# Side-chain changes in a minibinder against an ATP-grasp domain-containing protein

Target, from an ATP-grasp domain-containing protein of Nostocales: MNPILLSHWLPICDRAQLAYIPATIGPKVKIDEIYRFLEGLGDTPTLDRAYLWLRQHYQPRHTIWRWDCCSTETLKSTMAQSYPRTLPTLEFEFDEPRFIAVLEQLERSQETSVCVLLRPWVKAKLEANYPVEFRAFAFGEGIAVSSYYARRPLPAAYRETALQVRRLTEQLAAHTPIPSFSADFLLAEDGNLLFLEGGLGFTRGGLVNPCCFHGEPKPGAIALSFESYGLQS

Starting binder, 81 residues: MIVIIRYEDYSVVLFFDGGDIIVLEINGFEIIIFDDDDDDDEVIIIIIDPDGNVYVLDNLDEDDEEVTITLSDDGVDIEVD

Predicted starting complex, target first:
Amino acid sequence: MNPILLSHWLPICDRAQLAYIPATIGPKVKIDEIYRFLEGLGDTPTLDRAYLWLRQHYQPRHTIWRWDCCSTETLKSTMAQSYPRTLPTLEFEFDEPRFIAVLEQLERSQETSVCVLLRPWVKAKLEANYPVEFRAFAFGEGIAVSSYYARRPLPAAYRETALQVRRLTEQLAAHTPIPSFSADFLLAEDGNLLFLEGGLGFTRGGLVNPCCFHGEPKPGAIALSFESYGLQS
Amino acid sequence: MIVIIRYEDYSVVLFFDGGDIIVLEINGFEIIIFDDDDDDDEVIIIIIDPDGNVYVLDNLDEDDEEVTITLSDDGVDIEVD
């Protein structure tokens, strides 16, 4: 199982009986063709096929698309400013530092291709015009949950929602082959918690910020440190 | 504010700056950290041990305190600096 591929999580959610946002799995795109496209080179038939598939199946106002390995920058940028009042139009995006880093991780895992996905747009419960989301982290010894993307304090009543996310993450962990991972959950407008996506965990002695995975620790940062007997001082 | 949870041979360090709700579960202990709705600078920490005993820390200022929570078979030991 590769934890950065959303399609690998969906069967696990089914076995664990977790609610999740479904995805239609589209064509595979060769990673080499993505790099050729970025270099201005032609001969990208699998990339071209994926674009045509998205144009054929994308439904404005009802669907979003993503790579199997990460969401698009247009969606993230829209959510970071405010929850979108209309869905983004279909645009085919590649040139993002995060996307390139994730492709390099896929190549280290000996992956040669990546799918495009289509998902229904799910209306989230909003607080201060932002979706209520949580990032959970399973690390073998326990489970940590933090609210995610909040720009303002969440009302304390959401403690019960965070506790439910912890229980769902425990349930998910019982069905994964990996001991350390992250899992994002969206609170839908109807009150259902939906698995949104999974991701990399951390190793013992690592530092992880649920709100800032590749940066300095921020509010909600989680660090796991060890004091081994006789060896750390 | 820094919250340090010690259990056996390791610790979990949380950097809490308000606004978020954090839940941490380790070996049947559950720790919940959040801002008070009515006092925007007050942090509340709730600890529930495996037997269901509840410990509440309130009136914590998120700007200048370090909280160490040691979890063991003997219970919960709390130090605020």
């Amino acid at each position: 199982m590769n934890p950065i591929l959303l399609s690998h999580w969906l069967p696990i959610c089914d076995r664990a009986q977790l609610a999740y946002i479904p995805a239609t799995i589209g064509p595979k795109v060769k990673i080499d063709e993505i790099y050729r496209f970025l270099e201005g080179l032609g001969d990208t038939p699998t990339l071209d096929r994926a674009y045509l598939w998205l144009r054929q199946h994308y439904q404005p106002r009802h669907t979003i698309w993503r790579w199997d390995c990460c969401s698009t920058e247009t969606l993230k940028s829209t959510m970071a400013q405010s929850y979108p009042r209309t869905l983004p139009t279909l645009e085919f995006e590649f040139d993002e530092p995060r996307f390139i880093a994730v492709l390099e991780q896929l190549e280290r895992s000996q992956e040669t291709s990546v799918c495009v996905l289509l998902r229904p747009w799910v209306k989230a419960k909003l607080e201060a015009n932002y979706p209520v989301e949580f990032r959970a982290f399973a690390f073998g010894e326990g489970i940590a949950v933090s609210s995610y993307y909040a720009r303002r304090p969440l009302p304390a009543a959401y403690r019960e929602t965070a506790l439910q996310v912890r229980r769902l993450t425990e349930q998910l962990a019982a069905h994964t082959p990996i001991p350390s991972f992250s899992a994002d959950f969206l609170l839908a407008e109807d009150g259902n918690l939906l698995f949104l996506e999974g991701g990399l965990g951390f190793t013992r002695g690592g530092l992880v910020n649920p709100c800032c995975f590749h940066g300095e620790p921020k509010p909600g940062a989680i660090a796991l440190s060890f004091e081994s007997y006789g060896l750390q001082s | 504010m820094i919250v340090i949870i010690r259990y056996e041979d390791y610790s979990v360090v949380l950097f809490f700056d308000g606004g978020d709700i954090i839940v941490l579960e380790i070996n049947g202990f559950e720790i919940i950290i959040f801002d008070d709705d009515d006092d925007d600078d007050e942090v509340i920490i709730i600890i529930i041990d495996p037997d269901g005993n509840v410990y509440v820390l309130d009136n914590l200022d998120e700007d200048d305190e370090e909280v160490t929570i040691t979890l063991s078979d003997d219970g919960v030991d709390i130090e605020v600096d």

The site offers two strands for backbone pairing. Binder strand 2 runs along target Gly220 to Glu227, and strand 3 along target Ile143 to Ser147. Side chains from strands 3 and 4 cover the target helix bearing Arg159, Leu163 and Arg166. All structures and binding outcomes come from a computational model, and none is measured. Each variant is made from the best design so far, called the parent sequence.

1. With Ser11 to Leu, Ile22 to Thr and Leu24 to Met in the binder, the predicted complex is far less stable than with the parent sequence. In the parent, Ser11 pairs with the backbone of target Ser225, Ile22 grazes the target, and Leu24 rests on target Phe139 and Ala144. The variant cannot be placed reliably, so its contacts offer no explanation.

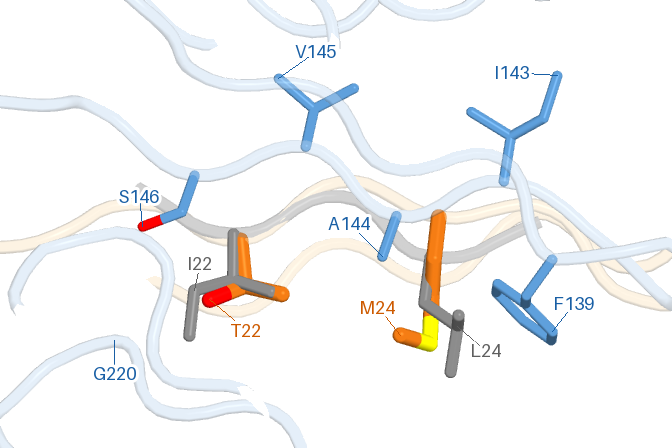
Leu24 to Met and Ile22 to Thr, overlaid on the parent pose near target Phe139, Ala144 and Ser146, with old side chains gray, new ones orange and target residues blue. Only one of the repeated predictions is pictured each time, with dashes for its possible hydrogen bonds; the text goes by what most predictions agree on, which may be fewer bonds.

2. Changing Gly19 to Pro, Ile32 to Met and Phe34 to Tyr is predicted to hurt binding severely. The parent's loop residue Gly19 bonds to the backbone of target Leu154, while Ile32 and Phe34 in strand 4 cover the helix. No dependable pose emerges. Proline restricts the backbone and lacks an amide hydrogen, which might disrupt the loop, but its effect is not isolated.

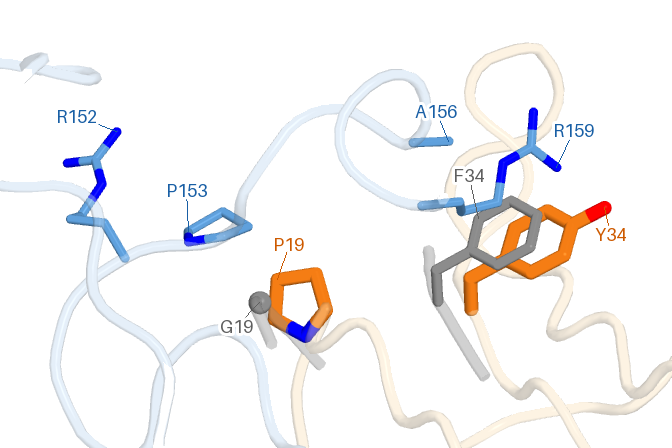
Gly19 to Pro and Phe34 to Tyr, with target Pro153, Ala156 and Arg159.

3. For Ile21 to Gln, Val23 to Ile and Ile46 to Ser, the computed effect on binding is strongly negative. In the parent, Ile21 lies against target Leu154, Tyr158 and Arg159, and Val23 against target Ala162, Leu163 and Arg166; Ile46 in strand 5 is peripheral. Added polarity or bulk may suit this packed surface poorly, although the variant's position is too uncertain to tell.

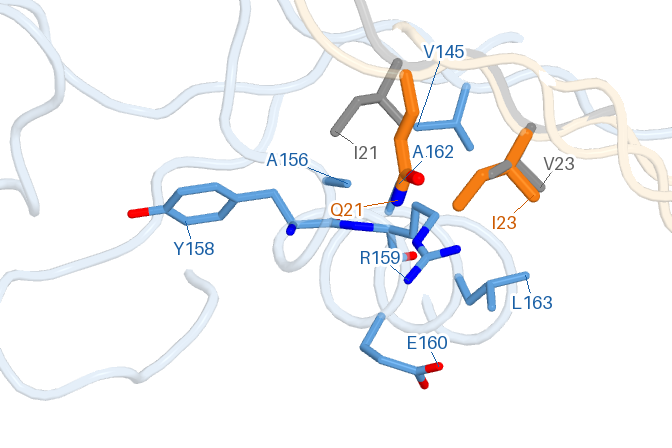
Ile21 to Gln and Val23 to Ile, overlaid on the parent pose near target Tyr158, Arg159 and Leu163.

4. Introducing Ile22 to Phe raises the binder's predicted affinity. Isoleucine at this strand 3 position only brushes target Val145 and Ser146, whereas phenylalanine packs against target Ala144 and Ile222. The larger ring probably helps by bridging nonpolar groups on both target segments. Binder Val12 loses contact with target Phe139, and binder Asp37 with target Pro155, yet the variant becomes the parent sequence.

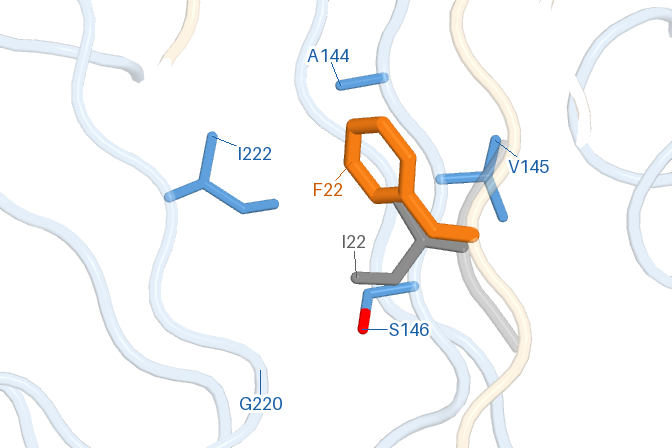
Ile22 to Phe, with target Ala144, Val145, Ser146 and Ile222.

5. The set Ile2 to Leu, Val13 to Trp and Leu14 to Trp falls far below the parent sequence in predicted binding. Ile2 in strand 1 has no lasting target contact. In strand 2, Val13 pairs with target Ala223 and Leu14 touches target Gly220. Adjacent tryptophans may crowd this pairing, but there is no reliable pose to confirm it.

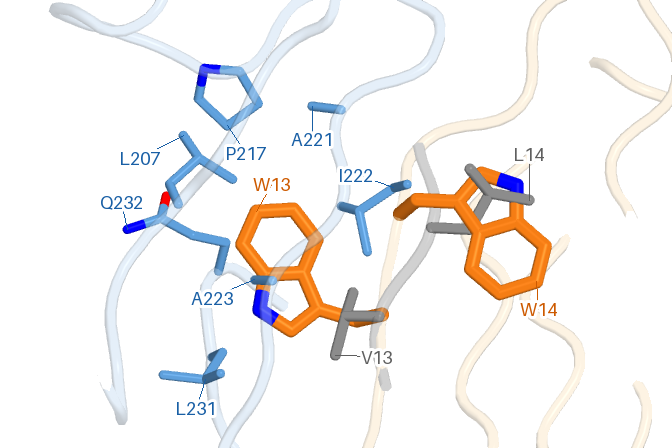
Val13 to Trp and Leu14 to Trp, overlaid on the parent pose near target Ala221, Ile222 and Ala223.

6. Carrying Leu14 to Trp, Val23 to Leu and Asp37 to Glu, the modelled complex appears much less stable. The parent sets Leu14 against target Gly220 and Val23 against the helix, while its loop residue Asp37 hydrogen-bonds to the backbone of target Ala156. The new arrangement is unresolved. Trp14 and a larger residue 23 both recur from unfavorable variants, though neither is tested alone.

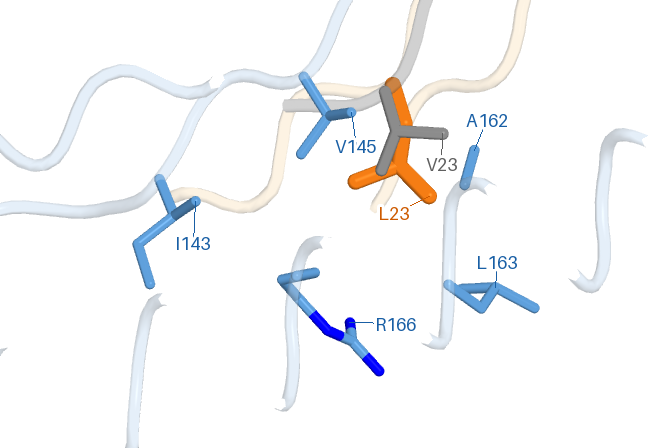
Val23 to Leu, with target Ala162, Leu163 and Arg166.

7. Ser11 to Leu alone is predicted to hurt binding severely. Serine pairs with target Ser225 through its backbone, which leucine could in principle also do, yet the binder finds no convincing position. The contacts do not explain this. The change may be enough to account for variant 1, leaving the other changes there unjudged.

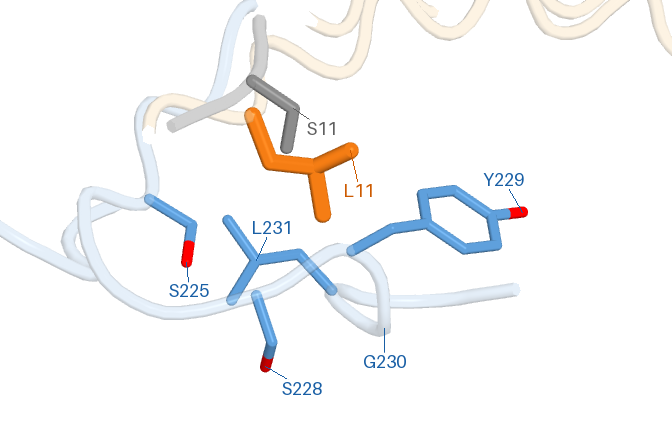
Ser11 to Leu, overlaid on the parent pose near target Ser225, Ser228 and Tyr229.

8. Computed against the parent sequence, Ser11 to Tyr, Phe34 to Trp and Asp37 to Met are strongly negative for binding. No trustworthy pose results. Methionine cannot reproduce the aspartate's hydrogen bond to target Ala156, tryptophan enlarges a ring lying on target Ala156 and Arg159, and position 11 again gains bulk. Any of these could contribute.

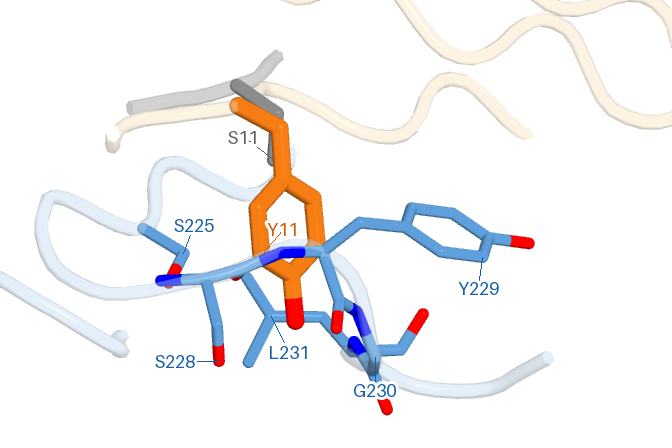
Ser11 to Tyr, overlaid on the parent pose near target Ser225, Tyr229 and Leu231.

9. Introducing Val13 to Thr, Leu14 to Ile and Glu25 to Tyr raises predicted affinity. Strand 2 shifts register, taking backbone partners two residues further along the target. Binder Ser11 now pairs with Glu227, Thr13 with Ser225 and Phe15 with Ala223. Binder Val12 gains packing on target Phe226, while Ile14 makes only light contact. Tyr25 keeps the glutamate's backbone bond to target Ile143 and its packing on target Arg166. The gain may reflect the new register, the fit of an aromatic ring against arginine, or both. All three changes enter the parent sequence.

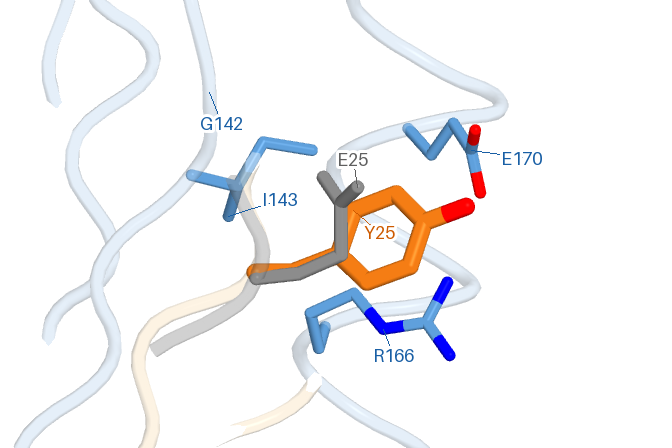
Glu25 to Tyr, with target Ile143, Arg166 and Glu170.

10. The set Tyr10 to Ile, Phe15 to Glu and Asp35 to Gln outperforms the parent sequence in predicted binding. In strand 2, Ile10 retains contact with target Glu141 but not Ser228, and Glu15 retains pairing with target Ala223 while giving up Leu207. In strand 4, Gln35 reaches target Pro153, where aspartate had no persistent contact. Binder Phe22 loses its contact with target Ser146. The two replaced rings seem dispensable, but the source of the gain is not isolated. All three changes are carried forward.

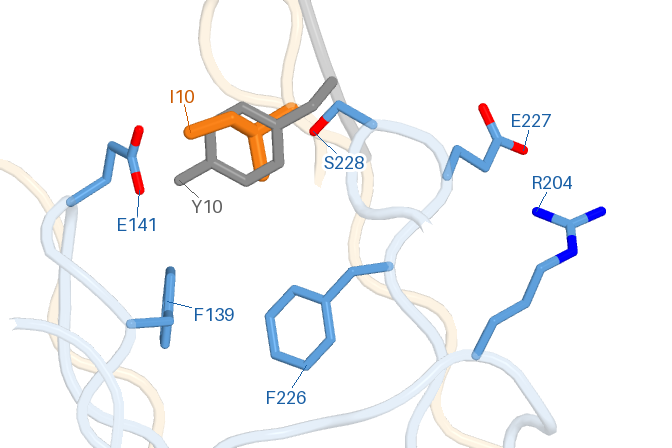
Tyr10 to Ile, with target Phe139, Glu141, Phe226 and Ser228.

11. With Thr13 to Pro, Asp20 to Trp and Asp37 to Glu, the predicted complex is less stable. Pro13 loses the backbone bond to target Ser225, and binder Ser11 and Glu15 lose their pairing too, consistent with proline interrupting a strand. Trp20 trades a hydrogen bond to target Ser147 for contact with target Gly220. Glu37 still touches target Ala156 but no longer bonds to it.

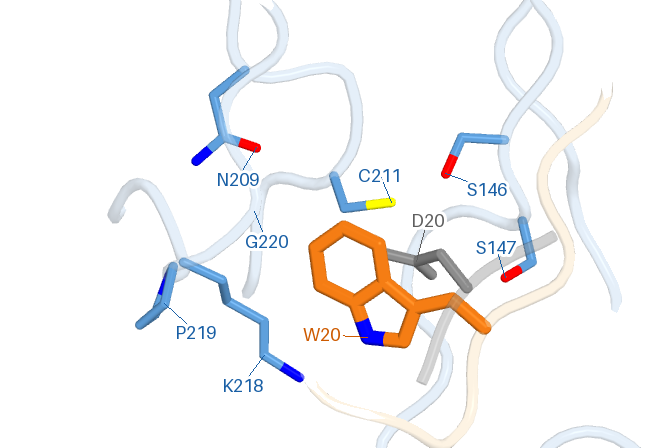
Asp20 to Trp, with target Ser146, Ser147 and Gly220.

12. Changing Gly19 to Trp, Ile21 to Gln and Phe22 to Tyr is expected to weaken binding greatly. The parent's Phe22 lies among target Ala144, Ile222 and Leu224, where a hydroxyl could be costly to bury. The variant also gives up the flexible loop glycine and the nonpolar Ile21. Its placement is uncertain, and these explanations cannot be separated.

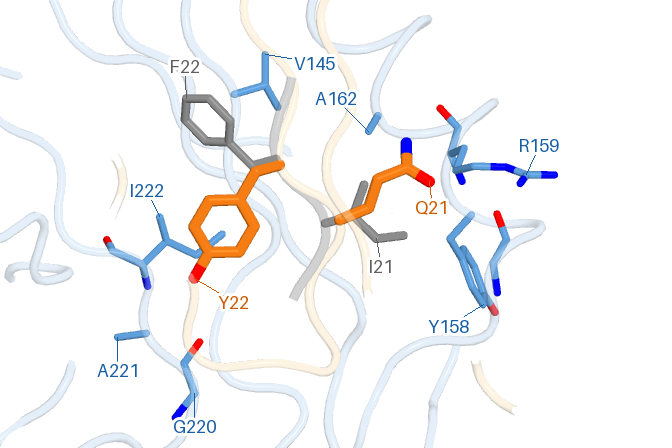
Ile21 to Gln and Phe22 to Tyr, overlaid on the parent pose near target Tyr158, Arg159 and Ile222.

13. For Ser11 to Glu, the computed effect on binding is about flat. Serine pairs with and packs against target Glu227, whereas glutamate only skims target residues 225 to 227. Binder Phe22 gains contact with target Val145 and Ser146, perhaps compensating. Position 11 can therefore accept a longer polar side chain in this background. The parent sequence is retained.

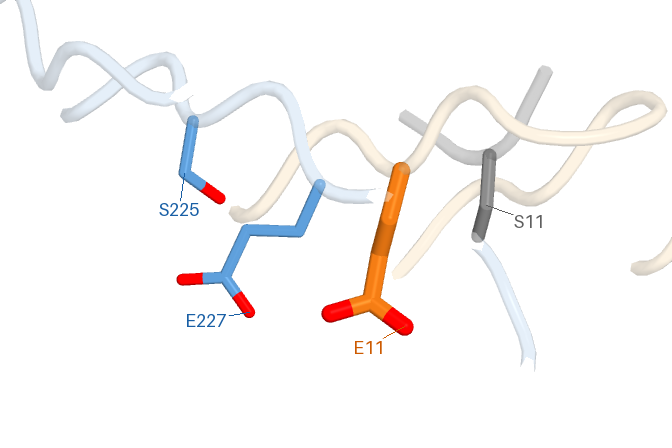
Ser11 to Glu, with target Ser225 and Glu227.

14. Introducing Ser11 to Met, Glu15 to Trp and Glu30 to Trp sharply lowers predicted affinity. In the parent, Ser11 and Glu15 take part in strand pairing, while Glu30 in strand 4 rests on target Leu163 and forms a salt bridge with target Arg166. Tryptophan cannot supply that charge. This is one plausible cause, but the variant yields no reliable structure of the complex.

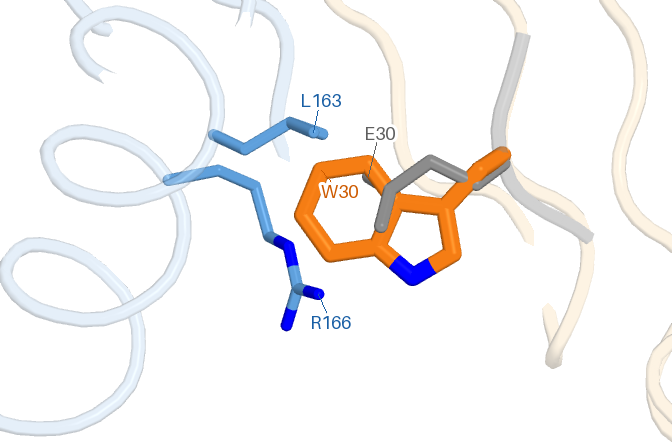
Glu30 to Trp, overlaid on the parent pose near target Leu163 and Arg166.

15. The set Val12 to Ile, Ile32 to Tyr and Asp40 to Asn greatly underperforms the parent sequence in predicted binding. Ile12 preserves contact with target Phe226, and loop position 40 has no steady contact with either side chain. Tyr32 hardly reaches target Leu163, against which isoleucine packs. Binder Val23 also loses target Ala162 and Leu163, and binder Phe22 loses target Ile222. The tyrosine may be unsettling the packing over the helix.

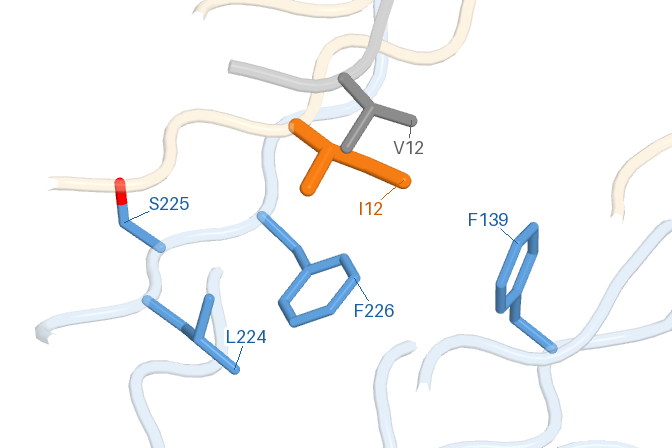
Val12 to Ile, with target Phe139, Leu224 and Phe226.

16. Carrying Ile21 to Gln, Glu30 to Asp and Ile32 to Met, the modelled complex appears far less stable. Gln21 hydrogen-bonds to the backbone of target Pro155 and Arg159 but loses packing on target Tyr158, and binder Gly19 loses its bond to target Leu154. Asp30 keeps the salt bridge, and Met32 touches target Arg159 as well as Leu163. Every variant containing Gln21 fares much worse, suggesting that new polar bonds do not repay lost nonpolar packing here, although the change never occurs alone.

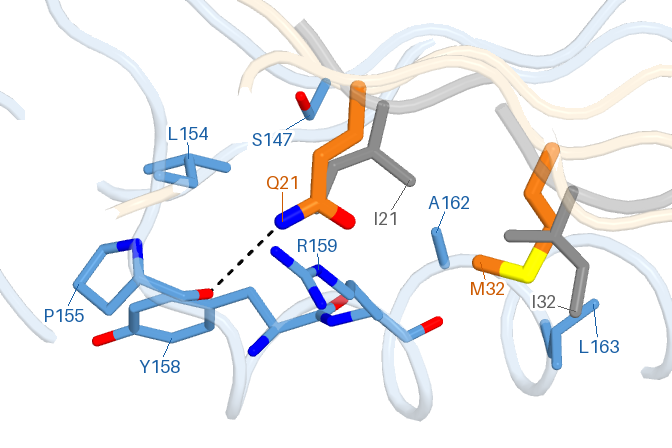
Ile21 to Gln and Ile32 to Met, with target Leu154, Tyr158, Arg159 and Leu163.

17. Changing Asp9 to Glu, Asp20 to Lys and Ile21 to Leu is predicted to hurt binding. Loop residue Glu9 gains a backbone bond to target Glu227 as strand 2 returns to its starting register, and binder Val12 leaves target Phe226. Lys20 loses the hydrogen bond to target Ser147. Leu21 keeps its backbone pairing but exchanges target Leu154 for Ala162. The register reversal and the loss of Asp20 are both plausible causes.

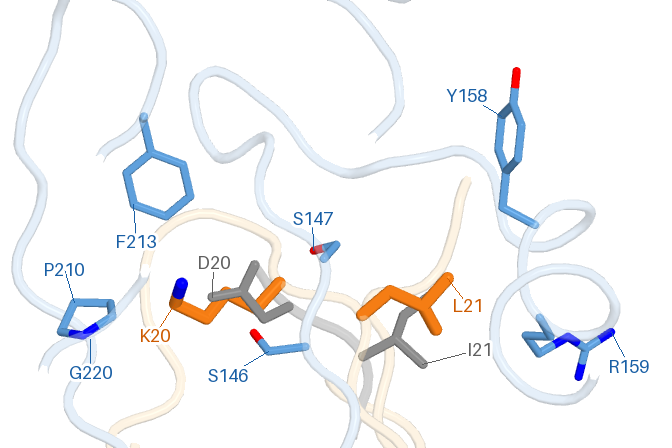
Ile21 to Leu and Asp20 to Lys, with target Ser147, Tyr158, Arg159 and Gly220.

18. Introducing Ser11 to Gln, Val12 to Ile and Ile26 to Leu leaves predicted affinity about the same. Gln11 keeps the backbone bond to target Glu227, Ile12 moves from target Phe226 to Phe139 and Leu224, and Leu26 in strand 3 stays on target Glu141. Tolerance of Ile12 here points further toward Tyr32 as the liability in variant 15. The parent sequence is retained.

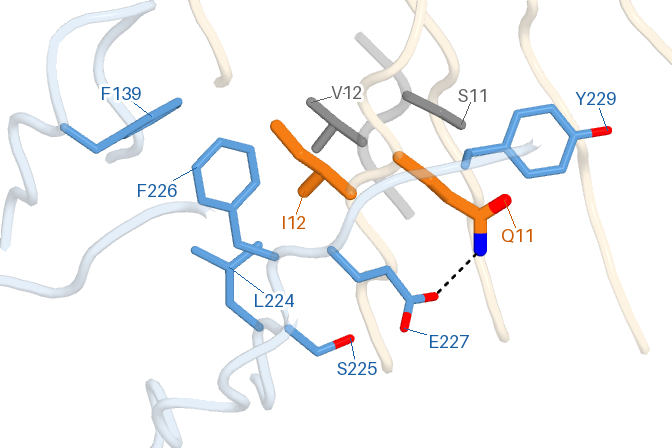
Ser11 to Gln and Val12 to Ile, with target Phe139, Leu224, Phe226 and Glu227.

The best design overall is variant 10: MIVIIRYEDISVTIEFDGGDIFVLYINGFEIIIFQDDDDDDEVIIIIIDPDGNVYVLDNLDEDDEEVTITLSDDGVDIEVD

It combines Ile22 to Phe from variant 4; Val13 to Thr, Leu14 to Ile and Glu25 to Tyr from variant 9; and Tyr10 to Ile, Phe15 to Glu and Asp35 to Gln. Its predicted binding is far better than that of the starting binder, and its interface is modelled with confidence.

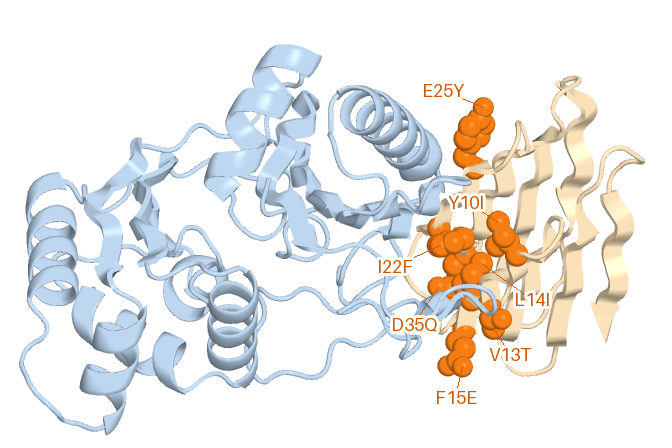
The final complex, with the target pale blue, the binder pale orange and side chains that differ from the start as orange spheres.

The predictions favor a binder that pairs with both target strands. Binder positions 11, 13 and 15 meet target Glu227, Ser225 and Ala223, while positions 21, 23 and 25 meet target Ser147, Val145 and Ile143. Between these strands they favor phenylalanine at binder position 22, against target Ala144, Ile222 and Leu224; this is the only gain traced to a single change. Over the target helix, the favored designs keep nonpolar Ile21, Val23, Ile32 and Phe34, with Tyr25 and an acidic residue 30 beside target Arg166. In the binder loops they keep Gly19 and the short hydrogen-bond acceptors Asp20 and Asp37.

The predictions disfavor leucine at binder position 11, at least in the starting register, whereas glutamate and glutamine are tolerated after the shift. On the weaker evidence of combined changes, they also disfavor proline at 13 or 19, tryptophan along strand 2, glutamine at 21, larger side chains at 23, tyrosine at 32, and replacement of Asp20, Glu30 or Asp37.